Interviewer: The target is the bacterial transcriptional activatory protein BadR: MPQERRTEQGEAVTALILDVFRLNGRLLIEGDRLVSGLGLTSARWQILGAIAYADQPESVAAHARTMGVHRQGVQRIVNEMHKEGIIGFEPNPHHKRAHLVVLTQKGKTLYEAAILRQNPWVNELSTGLSLDDLMTAQKVIDLLRTRLEEASTQESES

The starting nanobody is: QLQLVESGGGLVQAGGSLRLSCTASGSSAIMGWFRQGPGKEREFVASIIRRDGSTYYADSVKGRFTISRDNAKNTLYLQMNSLKSEDTAVYYCAAGYGGYFGLGYNHWGKGTRVTVSS

Computed backbone of the complex, before any changes:
């Protein structure tokens, strides 16, 4: 049976997607290294960032949806950080069983420390890269992500 | 896709005032203003965090510029007072989100030109 042939754009998007997966893997490894002295990992750092920059305090389930990951994995890491005094829980006035997650003062301090370590690293990583190339890459990645989100919305509605 | 449309730019005399607006098609965790003067790199001007309203200003504009927002209209403002010729630039509205690896601006408007004449 002949397979449907990819267009040139389809081939290029496929190659881009493969590189995005590889880049993500490398970013997780570098994240672990950057924050290793803070008692954090890339996974903990991702969750702290999601909490720190959410429009409003959210439940674990809401954060997991935004991050595109399973709720159970996020809950386990949040519980660990709660035991360590990094994350706190607050009552949810709109949902009686799903508590809101917030950063404690310790959590805020750790997140700020992680950013301070990251800043020189991203500056060095970006050395010699064209700003125009970076903006184009961001635009393309954002467009692809948006298309996938719109497709999911259409499937949910049908 | 988040759309950002700036308005309010124009010609103004030094010492004068001008108010820029930026209408967004939706919300984002952070909004801000950047500017690019003739022959210069784009530079940060001011930002505001949606969650708690915290504001940041570049040293060059502190005390003269005020960033604010109207969440009901998804509109960002920049009140520019005591304008100087050095403030001449194209001003860009920017929006973004935070998370893994910190804060990033990933949506930009087309810009609005501000010219400060002596």
């Amino acid at each position: 049976m002949p397979q449907e042939r990819r267009t040139e754009q389809g081939e290029a998007v496929t190659a881009l997607i493969l590189d995005v997966f590889r880049l993500n893997g490398r970013l997780l490894i570098e994240g672990d290294r950057l924050v290793s002295g803070l008692g954090l990992t890339s996974a903990r750092w991702q969750i702290l960032g999601a909490i720190a920059y959410a429009d409003q305090p959210e439940s674990v389930a809401a954060h997991a949806r935004t991050m595109g990951v399973h709720r159970q994995g996020v809950q386990r890491i949040v519980n660990e950080m709660h035991k360590e005094g990094i994350i706190g829980f607050e009552p949810n006035p709109h949902h009686k069983r799903a508590h809101l997650v917030v950063l404690t003062q310790k959590g805020k301090t750790l997140y700020e420390a992680a950013i301070l370590r990251q800043n020189p690293w991203v500056n060095e990583l970006s050395t010699g890269l064209s700003l125009d190339d970076l903006m184009t890459a961001q635009k393309v990645i954002d467009l692809l992500r948006t298309r996938l989100e719109e497709a999911s919305t259409q499937e949910s509605e049908s | 896709q988040l759309q950002l449309v700036e308005s309010g730019g124009g010609l103004v005399q030094a010492g004068g005032s001008l108010r820029l607006s930026c209408t967004a098609s939706g919300s984002s965790a952070i909004m801000g203003w950047f500017r690019q003067g003739p022959g210069k790199e784009r530079e940060f001007v001011a930002s505001i965090i949606r969650r708690d309203g915290s504001t940041y200003y570049a040293d060059s504009v502190k005390g003269r510029f005020t960033i604010s927002r109207d969440n009901a209209k998804n509109t960002l403002y920049l009140q520019m007072n005591s304008l100087k010729s050095e403030d001449t630039a194209v001003y860009y509205c920017a929006a973004g989100y935070g998370g893994y690896f910190g804060l990033g601006y990933n949506h930009w408007g087309k810009g609005t030109r501000v010219t400060v004449s002596s």

Designer: All structures and binding outcomes here are predicted rather than measured.

Interviewer: Numbering sequentially along each chain, what does R51→S in the binder do?

Designer: Predicted affinity decreases, so the starting design remains our template. Binder R51 only grazes target A52, yet with serine the nanobody has no reliable placement. So light a contact does not explain the loss.

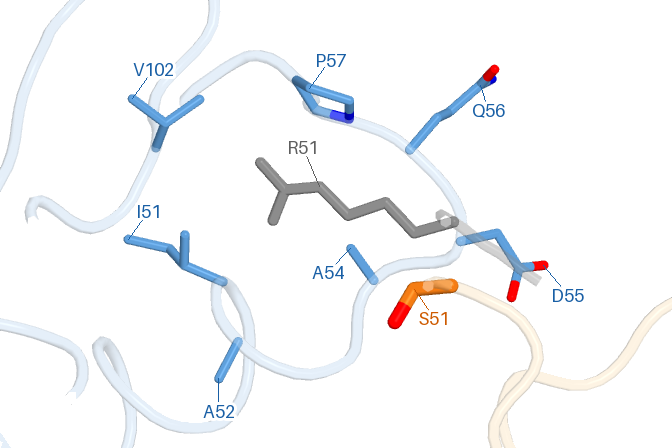
R51→S, with the old side chain gray, the new one orange, and target residues including A52, D55 and P57 blue. Each close-up shows one of several predicted models, with close polar atoms joined by dashes; the discussion ignores those that don't recur across predictions.

Interviewer: What about G102→L?

Designer: It underperforms in silico. The glycine brushes target Y53, Y111, I115 and Q118, while the mutant's binding mode is uncertain. There may be too little room among those residues for leucine.

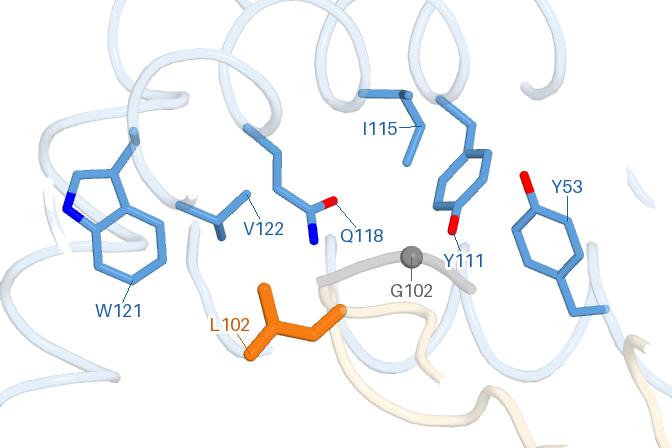
G102→L among target Y53, Y111, I115 and Q118.

Interviewer: How does S27→G compare?

Designer: The predicted effect is neutral, and the template stays. Serine's faint touch on target D55 disappears, while binder I49 gains packing on target Y53, and binder Y100 on target L27. The serine seems dispensable.

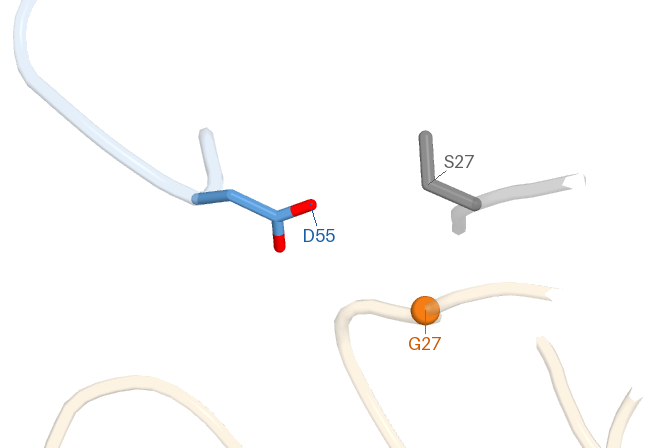
S27→G beside target D55.

Interviewer: And F101→H?

Designer: That mutant is inferior by the score. Phenylalanine rests against target L27, W45, Q118 and W121, and its backbone hydrogen-bonds to Q118. With histidine, no convincing complex emerges. A smaller, more polar ring probably suits this largely hydrophobic patch poorly.

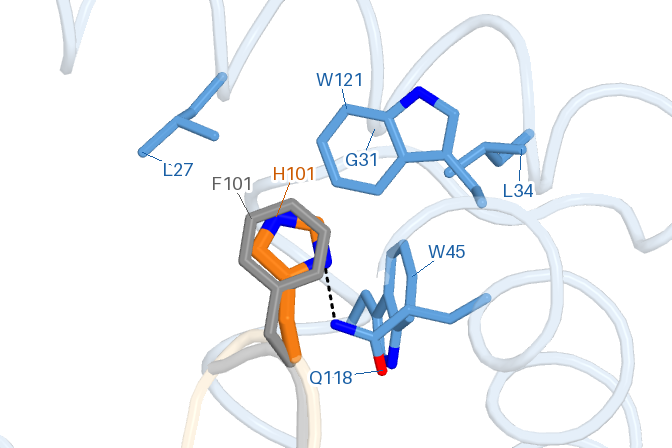
F101→H with target L27, W45, Q118 and W121.

Interviewer: What happens with G99→K?

Designer: The predicted effect is negative. The glycine backbone hydrogen-bonds to target Y111, whereas the lysine mutant cannot be placed with confidence. A long, charged side chain may prevent that close approach.

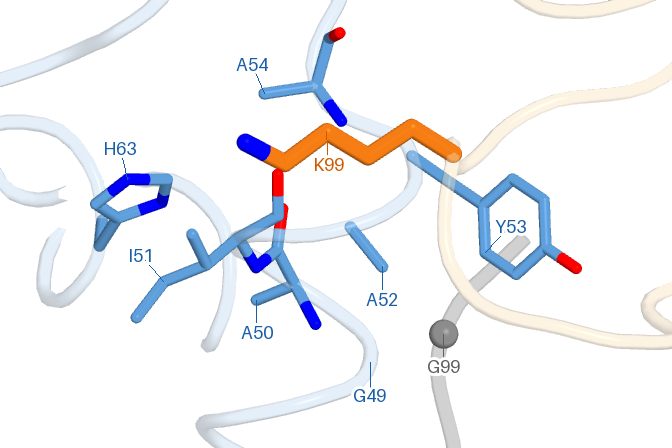
G99→K laid onto the template's pose, near target G49, A50 and Y53.

Interviewer: How about its neighbour, with G98→L?

Designer: Predicted affinity decreases. Glycine sits lightly against target G49 and Y53, and leucine leaves the docking unresolved. The likely difficulty is added bulk where the loop passes the target helix.

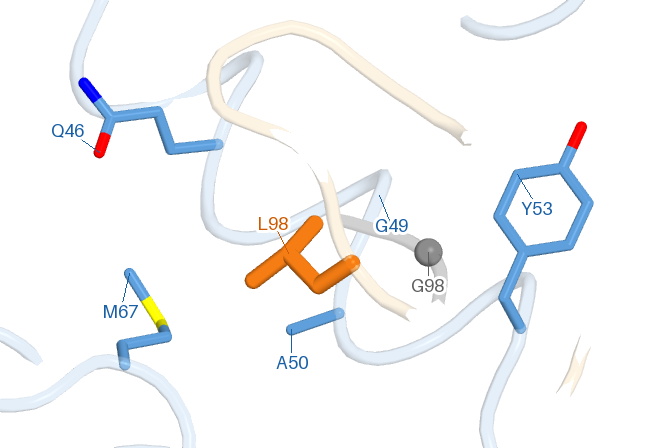
G98→L near target Q46, G49 and Y53.

Interviewer: What do S28→T and Y105→A do together?

Designer: The pair underperforms in silico. Binder S28 skims target D55, and binder Y105 skims target Q138, but the mutant has no dependable arrangement. These marginal contacts offer little explanation, and neither mutation can be singled out.

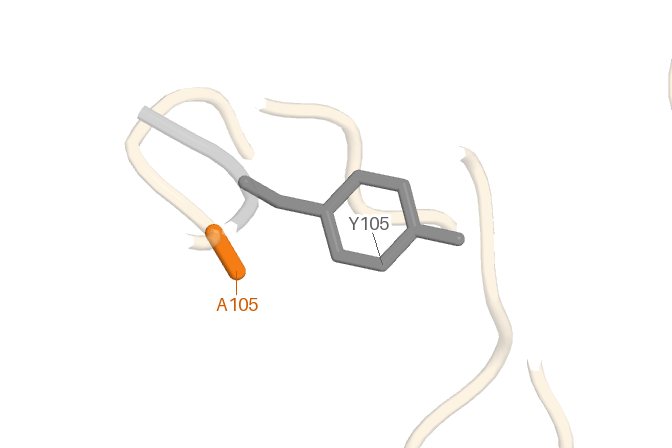
Y105→A, with no target residue close enough to be drawn.

Interviewer: And S27→H with F101→N?

Designer: This mutant is inferior to the template by the score. Serine's slight contact with target D55 and phenylalanine's packing around target W45 and W121 give way to an uncertain complex. Losing the hydrophobic ring is a plausible cause, though the two effects are not separated.

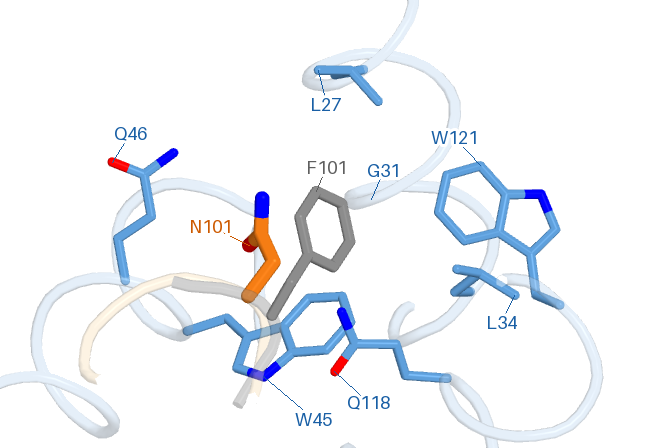
F101→N with target L27, W45, Q118 and W121.

Interviewer: What does F101→T do alone?

Designer: Its predicted effect is negative. The nanobody has no well-defined position, and threonine is probably too short to span target L27, W45 and W121 as phenylalanine does. Like histidine and asparagine, it offers less nonpolar surface.

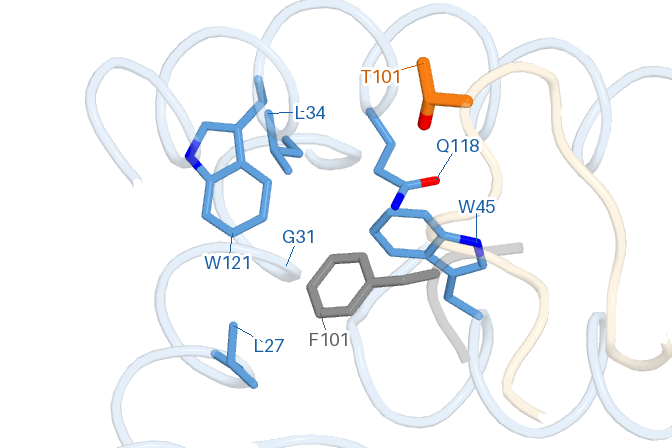
F101→T overlaid on the template's pose, among target L27, W45 and W121.

Interviewer: How does Y100→Q fare?

Designer: Predicted affinity increases greatly, and this mutant becomes the template. Tyrosine hydrogen-bonds to target S42 and the backbone of target L27, and packs against S42 and Q46. Glutamine gives up the L27 bond, keeps the rest and adds packing on target W45. A slimmer, flexible side chain may fit this helical surface more comfortably than a rigid ring.

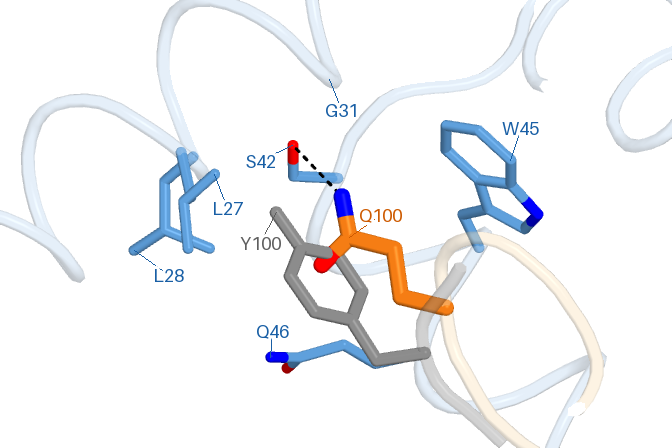
Y100→Q with target L27, S42, W45 and Q46.

Interviewer: What about Q100→M?

Designer: Predicted affinity is essentially unchanged, so glutamine stays. Methionine lacks the hydrogen bond to target S42 but still lies against S42, W45 and Q46, adding contact with target G31 and a backbone hydrogen bond to W45. Elsewhere, binder S27 bonds to target D55 and binder A29 meets target Y53, while binder Y105 loses a backbone bond to target Q138. The tie suggests that shape matters more here than polarity.

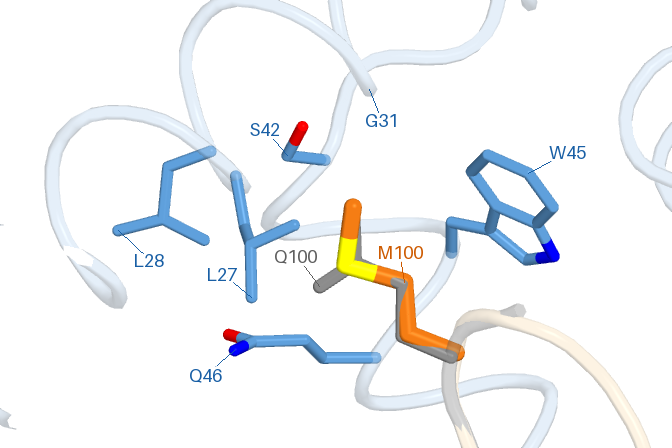
Q100→M with target G31, S42, W45 and Q46.

Interviewer: And L103→V?

Designer: It outperforms the template in silico and is carried forward alongside Q100. Both leucine and valine lean on target Y53, so the contacts do not explain the gain. The shorter side chain might simply sit more easily against that ring.

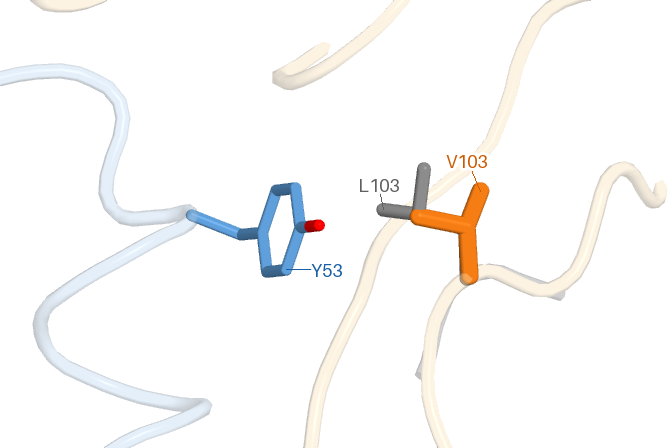
L103→V beside target Y53.

Interviewer: What comes of I49→V with G99→V?

Designer: The predicted effect is strongly negative. In the template, binder I49 contacts target Y53 and the binder G99 backbone bonds to target Y111; the mutant has no credible docking. Crowding at position 99 would agree with the lysine result, but shortening I49 may also contribute.

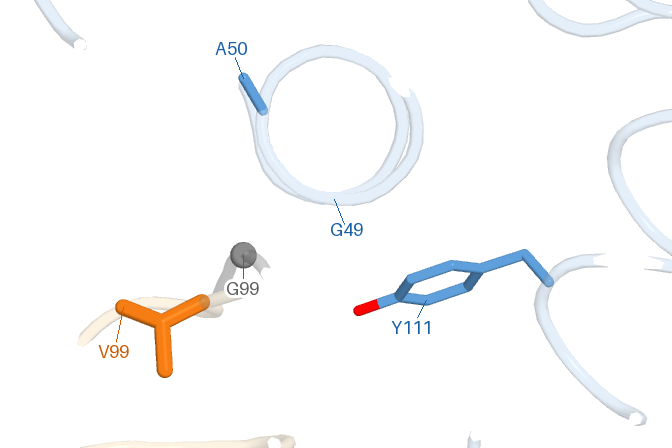
G99→V near target G49, A50 and Y111.

Interviewer: How does G98→F compare?

Designer: By the score, it is inferior. Where glycine only brushes target G49 and Y53, phenylalanine packs against Y53, as binder R51 now does too. However, binder V103 loses its contact with Y53, and binder N106 its contact with target Q138. As with leucine, bulk here seems to disturb the surrounding fit.

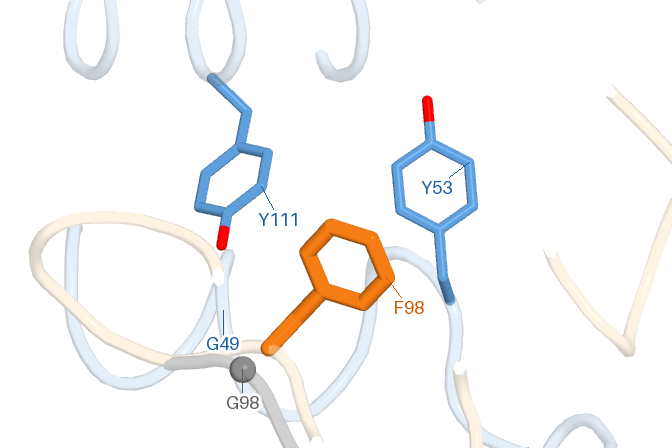
G98→F with target G49, Y53 and Y111.

Interviewer: What about R50→K with R51→L?

Designer: The double mutant is superior by the score and becomes the template. Lysine preserves the packing of binder position 50 on target D55. In the outgoing template, binder R51 hydrogen-bonds to the backbone of target I51 and lies against target A54, D55 and P57; leucine instead meets target A52, Q56 and P57. Binder I30 also gains contact with target Y53, and binder D52 forms a salt bridge with target K108. Leucine may supply nonpolar packing that serine cannot, but the credit belongs to the pair.

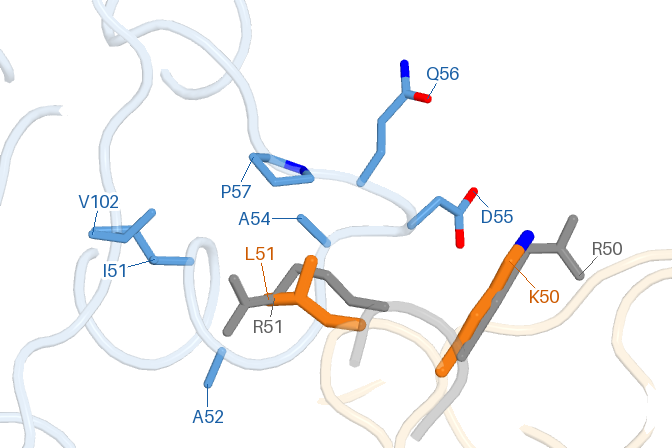
R51→L and R50→K near target A52, D55, Q56 and P57.

Interviewer: And I30→N with G99→H?

Designer: Predicted affinity decreases sharply, so the template stands. Binder I30 rests on target Y53 and binder G99 bonds to target Y111, whereas the mutant's placement is unreliable. Asparagine may weaken the nonpolar contact and histidine may crowd the loop, but their shares are unknown.

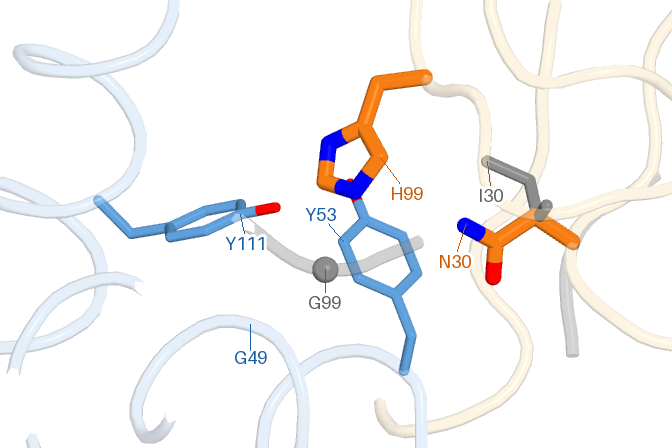
G99→H and I30→N laid onto the template's pose, near target G49, Y53 and Y111.

Interviewer: Which design is best overall?

Designer: The one carrying R50→K, R51→L, Y100→Q and L103→V. It far outperforms the start in silico, and its interface is confidently predicted. Its sequence is: QLQLVESGGGLVQAGGSLRLSCTASGSSAIMGWFRQGPGKEREFVASIIKLDGSTYYADSVKGRFTISRDNAKNTLYLQMNSLKSEDTAVYYCAAGYGGQFGVGYNHWGKGTRVTVSS

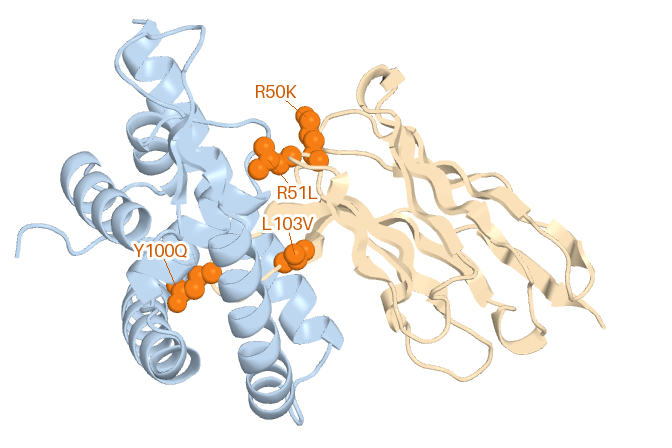
The whole final complex, with the target pale blue, the binder pale orange and side chains that differ from the start as orange spheres.

Interviewer: What does this target want from a binder?

Designer: The predictions favor a closely fitting loop at binder positions 98 to 103. F101 supplies a large hydrophobic ring against target L27, G31, W45, Q118 and W121, while the backbones of binder G99 and F101 hydrogen-bond to target Y111 and Q118, respectively. At binder position 100, facing target S42, W45 and Q46, they prefer flexible glutamine to tyrosine, with methionine about equal to glutamine.

They also favor aliphatic side chains around target Y53, provided by binder A29, I30, I49 and V103, with valine preferred to leucine at 103. Binder K50 and L51 together suit the target stretch from A52 to P57. Polar contacts complete the modelled interface, binder D52 with target K108 and binder Y56 with target E112, although no mutation tests them directly.

The predictions argue against smaller, more polar residues at binder position 101, serine at 51, and added bulk at glycines 98, 99 and 102. Even a glycine that makes little contact may be what lets its neighbours reach the target.